# A nanobody interface on enamine/imine deaminase

A single alanine on a helix of the target, enamine/imine deaminase, lay against three side chains of the starting nanobody. All structures and changes in binding described here were computed, and none was confirmed by measurement.

Target sequence: MTVTHHDSNARMSQITVHNGTVYLAGQVPSDPSADMRGQTEQVLARIDDLLARAGTSKAQLIAAQIWVTSMAEFDQMNAAWDSWVVPGRPPVRAAVEAKLAKPEWKVEIMVTAALPEG

Starting nanobody (VHH): ELQLVESGGGLVQAGGSLTVSCAASGRTDGIVRMGWSRQAPGKERELVAGITALGYKRYADSVKGRFTISRDNAKNTLYLQMNSLKPEDTAMYYCAAIDLEDLGRNLEKVYAYWGQGTQVTVSG

Structure prediction before any mutation:
């Protein structure tokens, strides 16, 4: 089974696909002046776009890894997440505290999803 | 107003080959997934093969290794090459697609646009 790579540079791909599974690179906010909720909304919107380009959607999520820079803001992240996730179709999820690659980023989210059987 | 028109169906002997085509017209720049489904008389429509805008291909187990889906992006044309045809492949073959807008409105939808179908008949 061949892995396909999309939206790549020399270091990484934004999307890989293998055996009916779509893997996204970790997504970060485009405008980090927003608060945690706003940054999370930006990240989730970017995930929606990448999943759709790969031919799937958040209704097919398998797993999500969430990194936040402060647990004090965890409820703000969850407010965005809970509004976004498809009722009855949540992925497996871990959410943990970590420093991220840029100090202004409050959140990073990496997901995998299945391609529909069609 | 994406429109899909199939062609290339016909009568073929078992063991033979046939290619069906689907021309997409209208608003084609947002298509994220296309595919083929089929419906035999008295049976439910079943998914046969799919291809994403990124080129990833999927096949039903019943056709895997015998059928090949492909897309010519320049001509907005989807193909299904069918080899080693069997009488049970006899069906109306439908082209299907979904675009970004319809996917965003109904995240569970597999396809939003369908053609009228082209008949493939495999004689024994």
């Amino acid at each position: 089974m061949t892995v396909t790579h999309h939206d790549s540079n020399a270091r990484m791909s934004q999307i890989t696909v293998h055996n009916g599974t779509v893997y996204l690179a970790g997504q970060v906010p485009s405008d980090p002046s927003a608060d945690m909720r706003g940054q999370t909304e930006q990240v989730l919107a970017r995930i929606d776009d990448l999943l759709a380009r790969a031919g799937t959607s958040k209704a097919q999520l398998i797993a999500a890894q969430i990194w936040v820079t402060s647990m004090a803001e965890f409820d703000q992240m969850n407010a965005a997440w809970d509004s976004w996730v498809v009722p009855g179709r949540p992925p497996v999820r871990a959410a943990v505290e970590a420093k991220l690659a840029k100090p202004e980023w409050k959140v990073e989210i990496m997901v995998t999803a299945a391609l529909p059987e069609g | 107003e994406l429109q899909l028109v199939e062609s290339g169906g016909g009568l073929v002997q078992a063991g033979g080959s046939l290619t069906v085509s689907c021309a997409a017209s209208g608003r084609t720049d947002g298509i994220v997934r296309m595919g083929w489904s089929r419906q035999a008389p008295g049976k439910e429509r079943e998914l046969v093969a799919g291809i994403t805008a990124l080129g990833y291909k999927r096949y039903a187990d019943s056709v895997k290794g015998r059928f090949t889906i492909s897309r010519d992006n320049a001509k907005n044309t989807l193909y299904l090459q069918m080899n080693s045809l069997k009488p049970e492949d006899t069906a109306m073959y439908y082209c299907a697609a979904i675009d970004l807008e319809d996917l965003g409105r109904n995240l569970e939808k597999v396809y939003a646009y369908w053609g009228q179908g082209t008949q493939v008949t495999v004689s024994g």

Numbering is sequential along each chain, not by an antibody scheme, and residues belong to the binder unless marked as the target's. Each trial was built on and compared with the reference, the best design up to that point.

## CDR1 beside the target helix

Trial 1 made V32W in CDR1, a mutation predicted to come out behind the reference if tested. Valine had rested against that helix alanine, target A52, whereas tryptophan could not be placed reliably. The indole may have been too bulky for the space. V32 stayed.

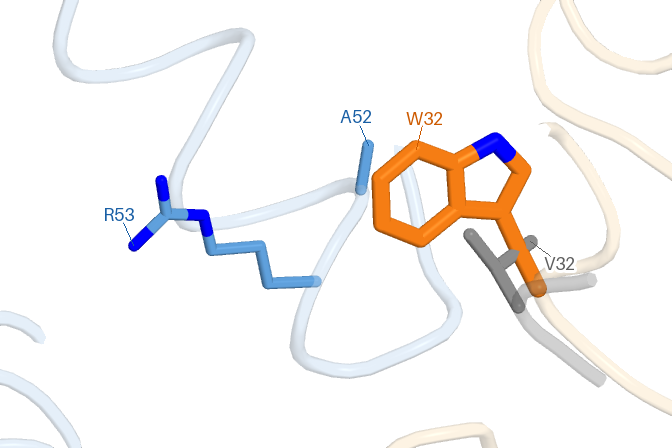
V32W near target A52 and R53, with the old side chain gray, the new one orange and target residues blue. In every panel, a dashed line is a polar contact in that particular model; the text goes by what most predictions agree on, which may be fewer bonds.

## CDR2 and the target strands

In trial 2, the Y56V variant showed essentially unchanged predicted binding. Tyrosine had contacted target V17, G20 and L115 and hydrogen-bonded to the backbone of target N19 and G20. Valine retained only target V17 and L115, suggesting that those hydrogen bonds brought little net benefit. The reference stood.

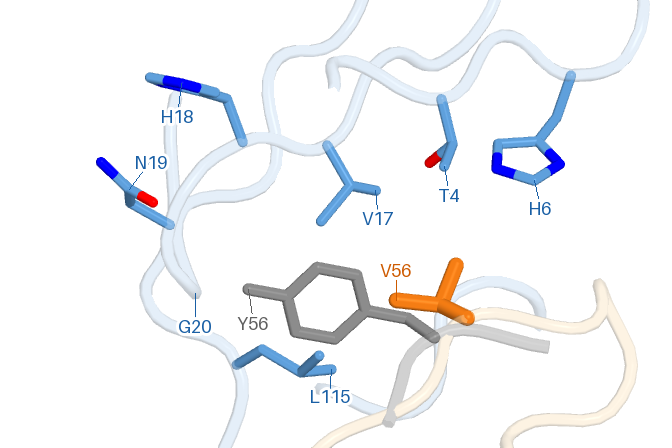
Y56V among target T4, H6, V17, N19, G20 and L115.

In trial 3, the computed effect of Y56L on binding was unfavorable. Leucine had no dependable modelled position, so contacts could not explain why it fared worse than the similarly hydrophobic valine. It was dropped.

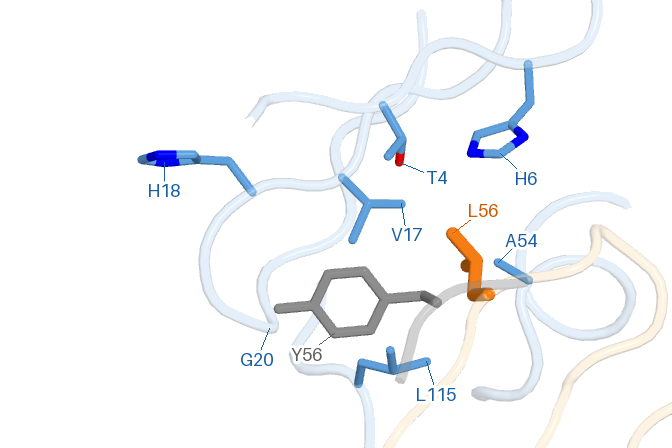
Y56L beside target T4, H6, V17, G20 and L115.

In trial 4, Y56D seemed strongly favorable to predicted binding. Aspartate remained against target V17 but traded tyrosine's backbone hydrogen bonds for new ones to target T4 and H6. Among other shifts, T52 gained target L115 and L54 lost target I15. A short carboxylate probably suited the hydroxyl and imidazole on the target strand, both able to donate hydrogen bonds. This variant became the reference.

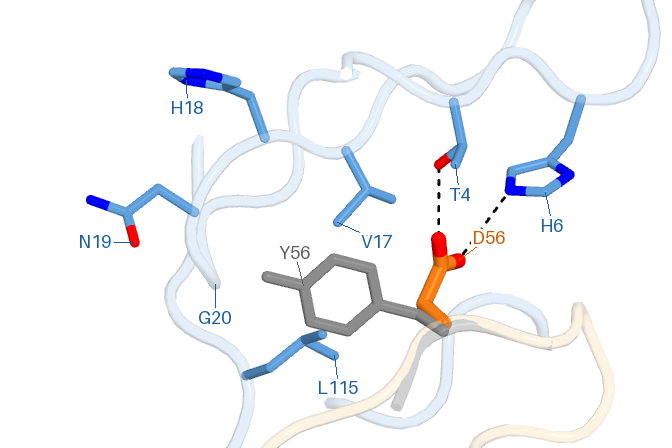
Y56D with target T4, H6, V17, N19, G20 and L115.

In trial 5, D56S left the nanobody a weaker predicted binder. Serine lost the hydrogen bonds to target T4 and H6 and only grazed target V17 and L115. L54 regained target I15, but a small neutral hydroxyl apparently could not replace the carboxylate. D56 was kept.

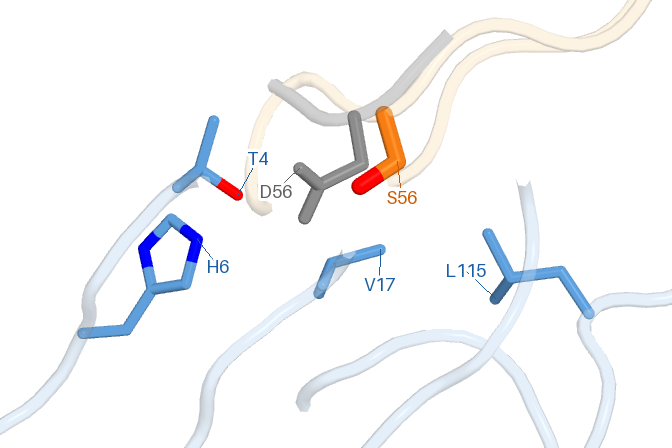
D56S near target T4, H6, V17 and L115.

## Across the CDR1 and CDR2 surface

Trial 6 made R33Y in CDR1, which was expected to fall far behind the reference. Arginine had hydrogen-bonded to the backbone of target G55 and leaned on target P116, while tyrosine's placement was uncertain. A long, flexible donor can probably reach that backbone carbonyl in a way a rigid ring cannot. R33 stayed.

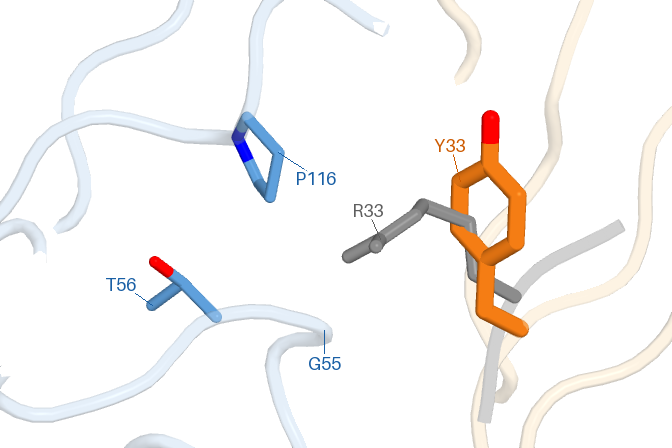
R33Y beside target G55, T56 and P116.

In trial 7, the L54Y variant showed about the same modelled binding. Tyrosine preserved this CDR2 leucine's contacts with target H6, R53 and A54, added target I15 and hydrogen-bonded to target D7. The additions may only have repaid the cost of taking polar groups out of water. L54 was retained.

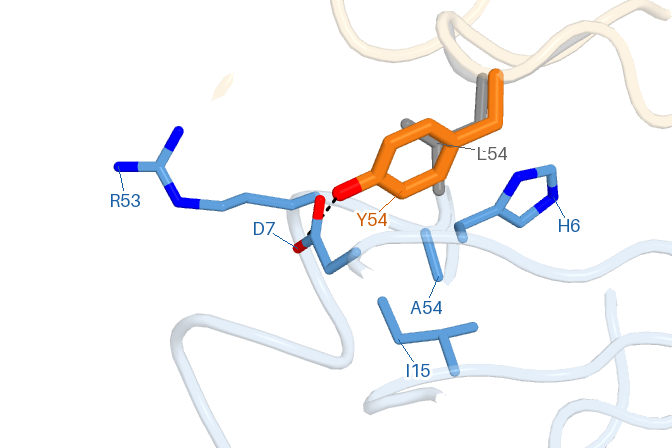
L54Y among target H6, D7, I15, R53 and A54.

In trial 8, the predicted effect of V32I on binding was negligible. In this reference valine only brushed target A52 and G55, and isoleucine did likewise. The position seemed to tolerate one extra carbon without making use of it, and the reference did not change.

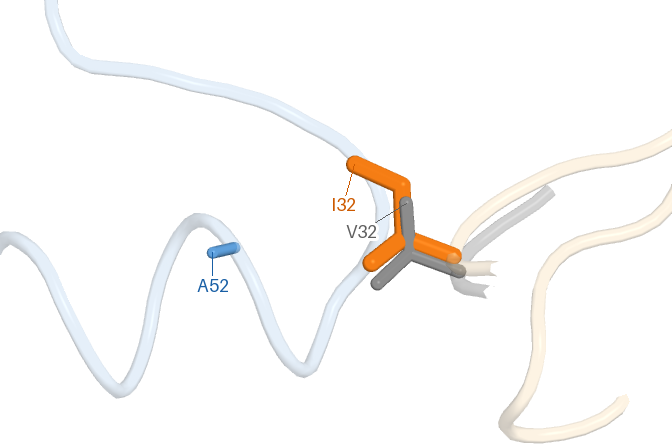
V32I next to target A52.

In trial 9, D56E appeared unfavorable to computed binding. Glutamate kept the hydrogen bonds to target T4 and H6 and lay against target T4 and V17, while T52 lost target L115. With the same charge and bonding partners, the longer side chain may have cost more to hold still or nudged the loop aside. Aspartate remained.

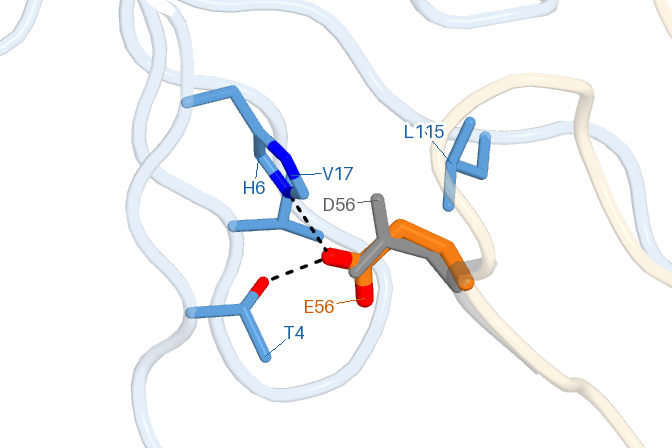
D56E with target T4, H6, V17 and L115.

## CDR3 along the helix and adjoining loops

In trial 10, L100K+L107P made the nanobody a stronger predicted binder. L100 had only skimmed target A52, whereas lysine settled against it and formed a salt bridge with target D49. At position 107, proline preserved the backbone hydrogen bond to target S57 and the contact with target K58, and its other packing shifted from target S57 to V86. Charge pairing, a stiffer loop or both could account for the gain, since neither mutation was tried alone. Both entered the reference.

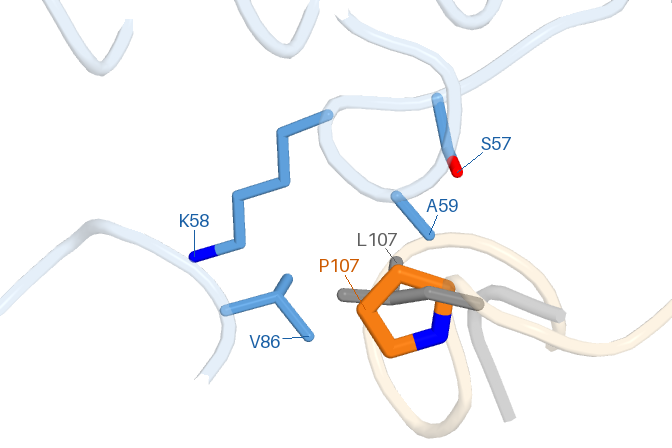
L107P near target S57, K58, A59 and V86.

Trial 11 made P107H, which was predicted to trail the new reference. Histidine had the same backbone hydrogen bond to target S57 and the same neighbors, target K58 and V86, so the contacts did not explain the decline. Proline's restricted backbone may have helped hold CDR3 in shape. P107 stayed.

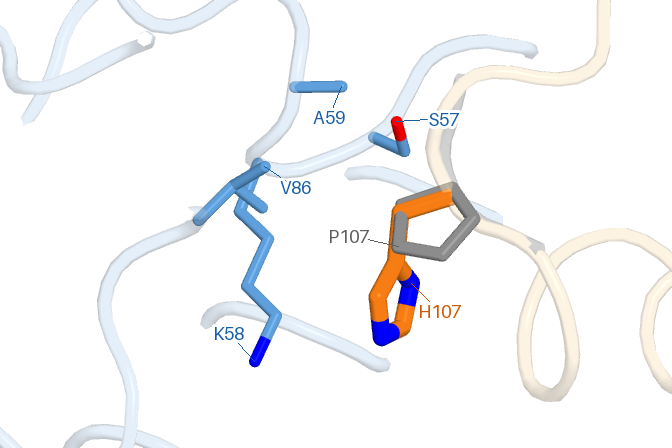
P107H beside target S57, K58, A59 and V86.

In trial 12, the G104I variant showed better modelled binding. Glycine had made no lasting contact with the target, while isoleucine reached target D48 and A52 on the helix. L103 also gained target G55, although R58 lost its hydrogen bond to the backbone of target L115 and K100 lost its packing against target D49, keeping the salt bridge. Covering more helix surface with a branched hydrophobic side chain probably outweighed those losses. G104I was carried forward.

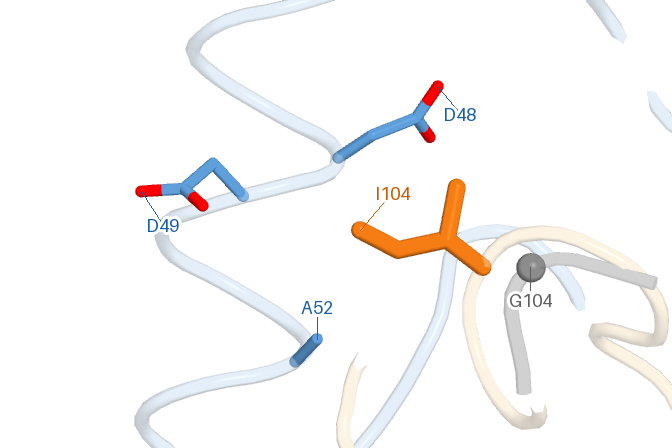
G104I with target D48, D49 and A52.

## The CDR2 and CDR3 sides of the site

In trial 13, the computed effect of R58Q+Y59F in CDR2 was neutral for binding. Glutamine stayed against target L115 and E117 but gave up arginine's contact with target G20 and its salt bridge to target E117. Position 59 hardly reached target E117 with either ring. The salt bridge may have been worth little, though the two mutations could also have offset each other. Neither was kept.

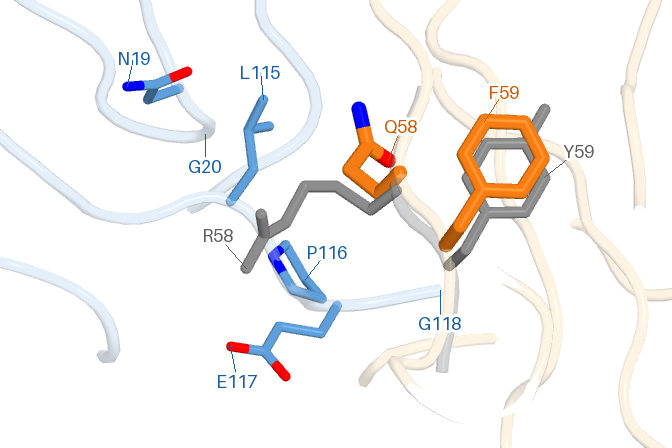
R58Q+Y59F near target G20, L115, P116, E117 and G118.

In trial 14, L103I in CDR3 seemed inconsequential for predicted binding. Leucine had spanned target A52, G55, T56 and S57, whereas isoleucine met only target A52 and T56. Hydrophobic bulk perhaps mattered more here than exact branching. L103 remained.

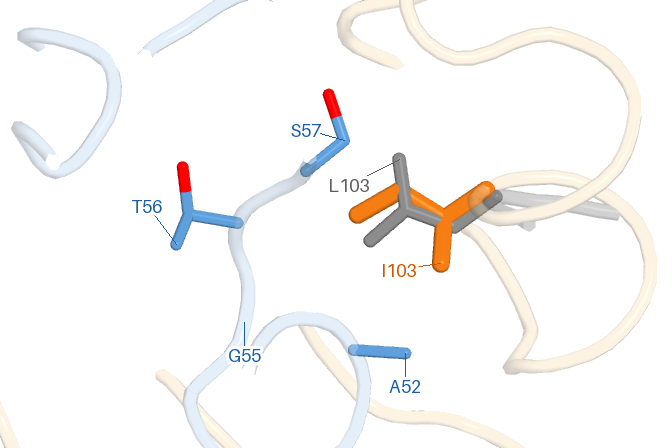
L103I among target A52, G55, T56 and S57.

In trial 15, K100R left an about equally good binder in the prediction. Arginine kept the salt bridge to target D49 but lost the contact with target A52. Elsewhere, the salt bridges from R58 to target E117 and from E108 to target R89 disappeared. Either positive side chain appeared adequate at position 100, and lysine was retained.

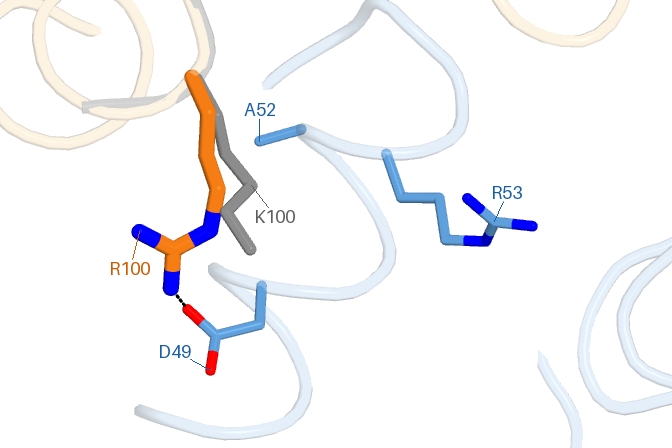
K100R beside target D49, A52 and R53.

## The whole interface

The best design overall was the reference set in trial 12, carrying Y56D+L100K+G104I+L107P. It was predicted to bind far better than the start, and its interface was modelled with confidence.

Final sequence: ELQLVESGGGLVQAGGSLTVSCAASGRTDGIVRMGWSRQAPGKERELVAGITALGDKRYADSVKGRFTISRDNAKNTLYLQMNSLKPEDTAMYYCAAIDKEDLIRNPEKVYAYWGQGTQVTVSG

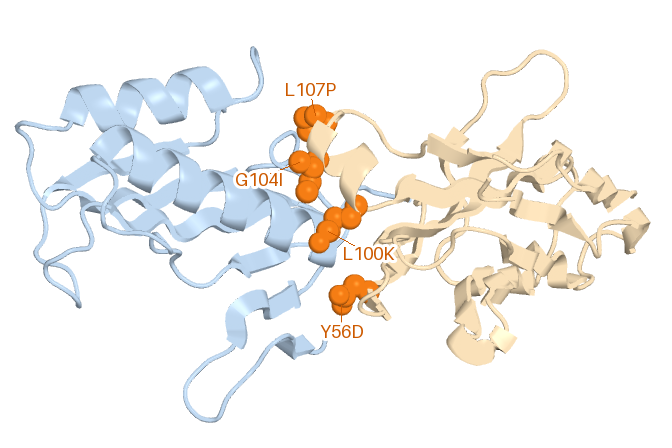
The final complex, with the target pale blue, the binder pale orange and side chains that differ from the start as orange spheres.

At the target strands, the predictions favored a short carboxylate at binder position 56, near target T4, H6 and V17. Aspartate gave the one large gain, although only its hydrogen bond to target T4 persisted in the final model. At position 33 they favored arginine, reaching the backbone of target G55.

In CDR3, they favored a hydrophobic side chain at 104 against target D48 and A52. They also favored the combination of a positive residue at 100, facing target D49, with proline at 107 beside target K58 and V86. Elsewhere there was latitude: valine or isoleucine at 32, leucine or tyrosine at 54, and leucine or isoleucine at 103.

The predictions argued against tryptophan at 32, histidine at 107, every tried alternative to aspartate at 56, and especially tyrosine at 33.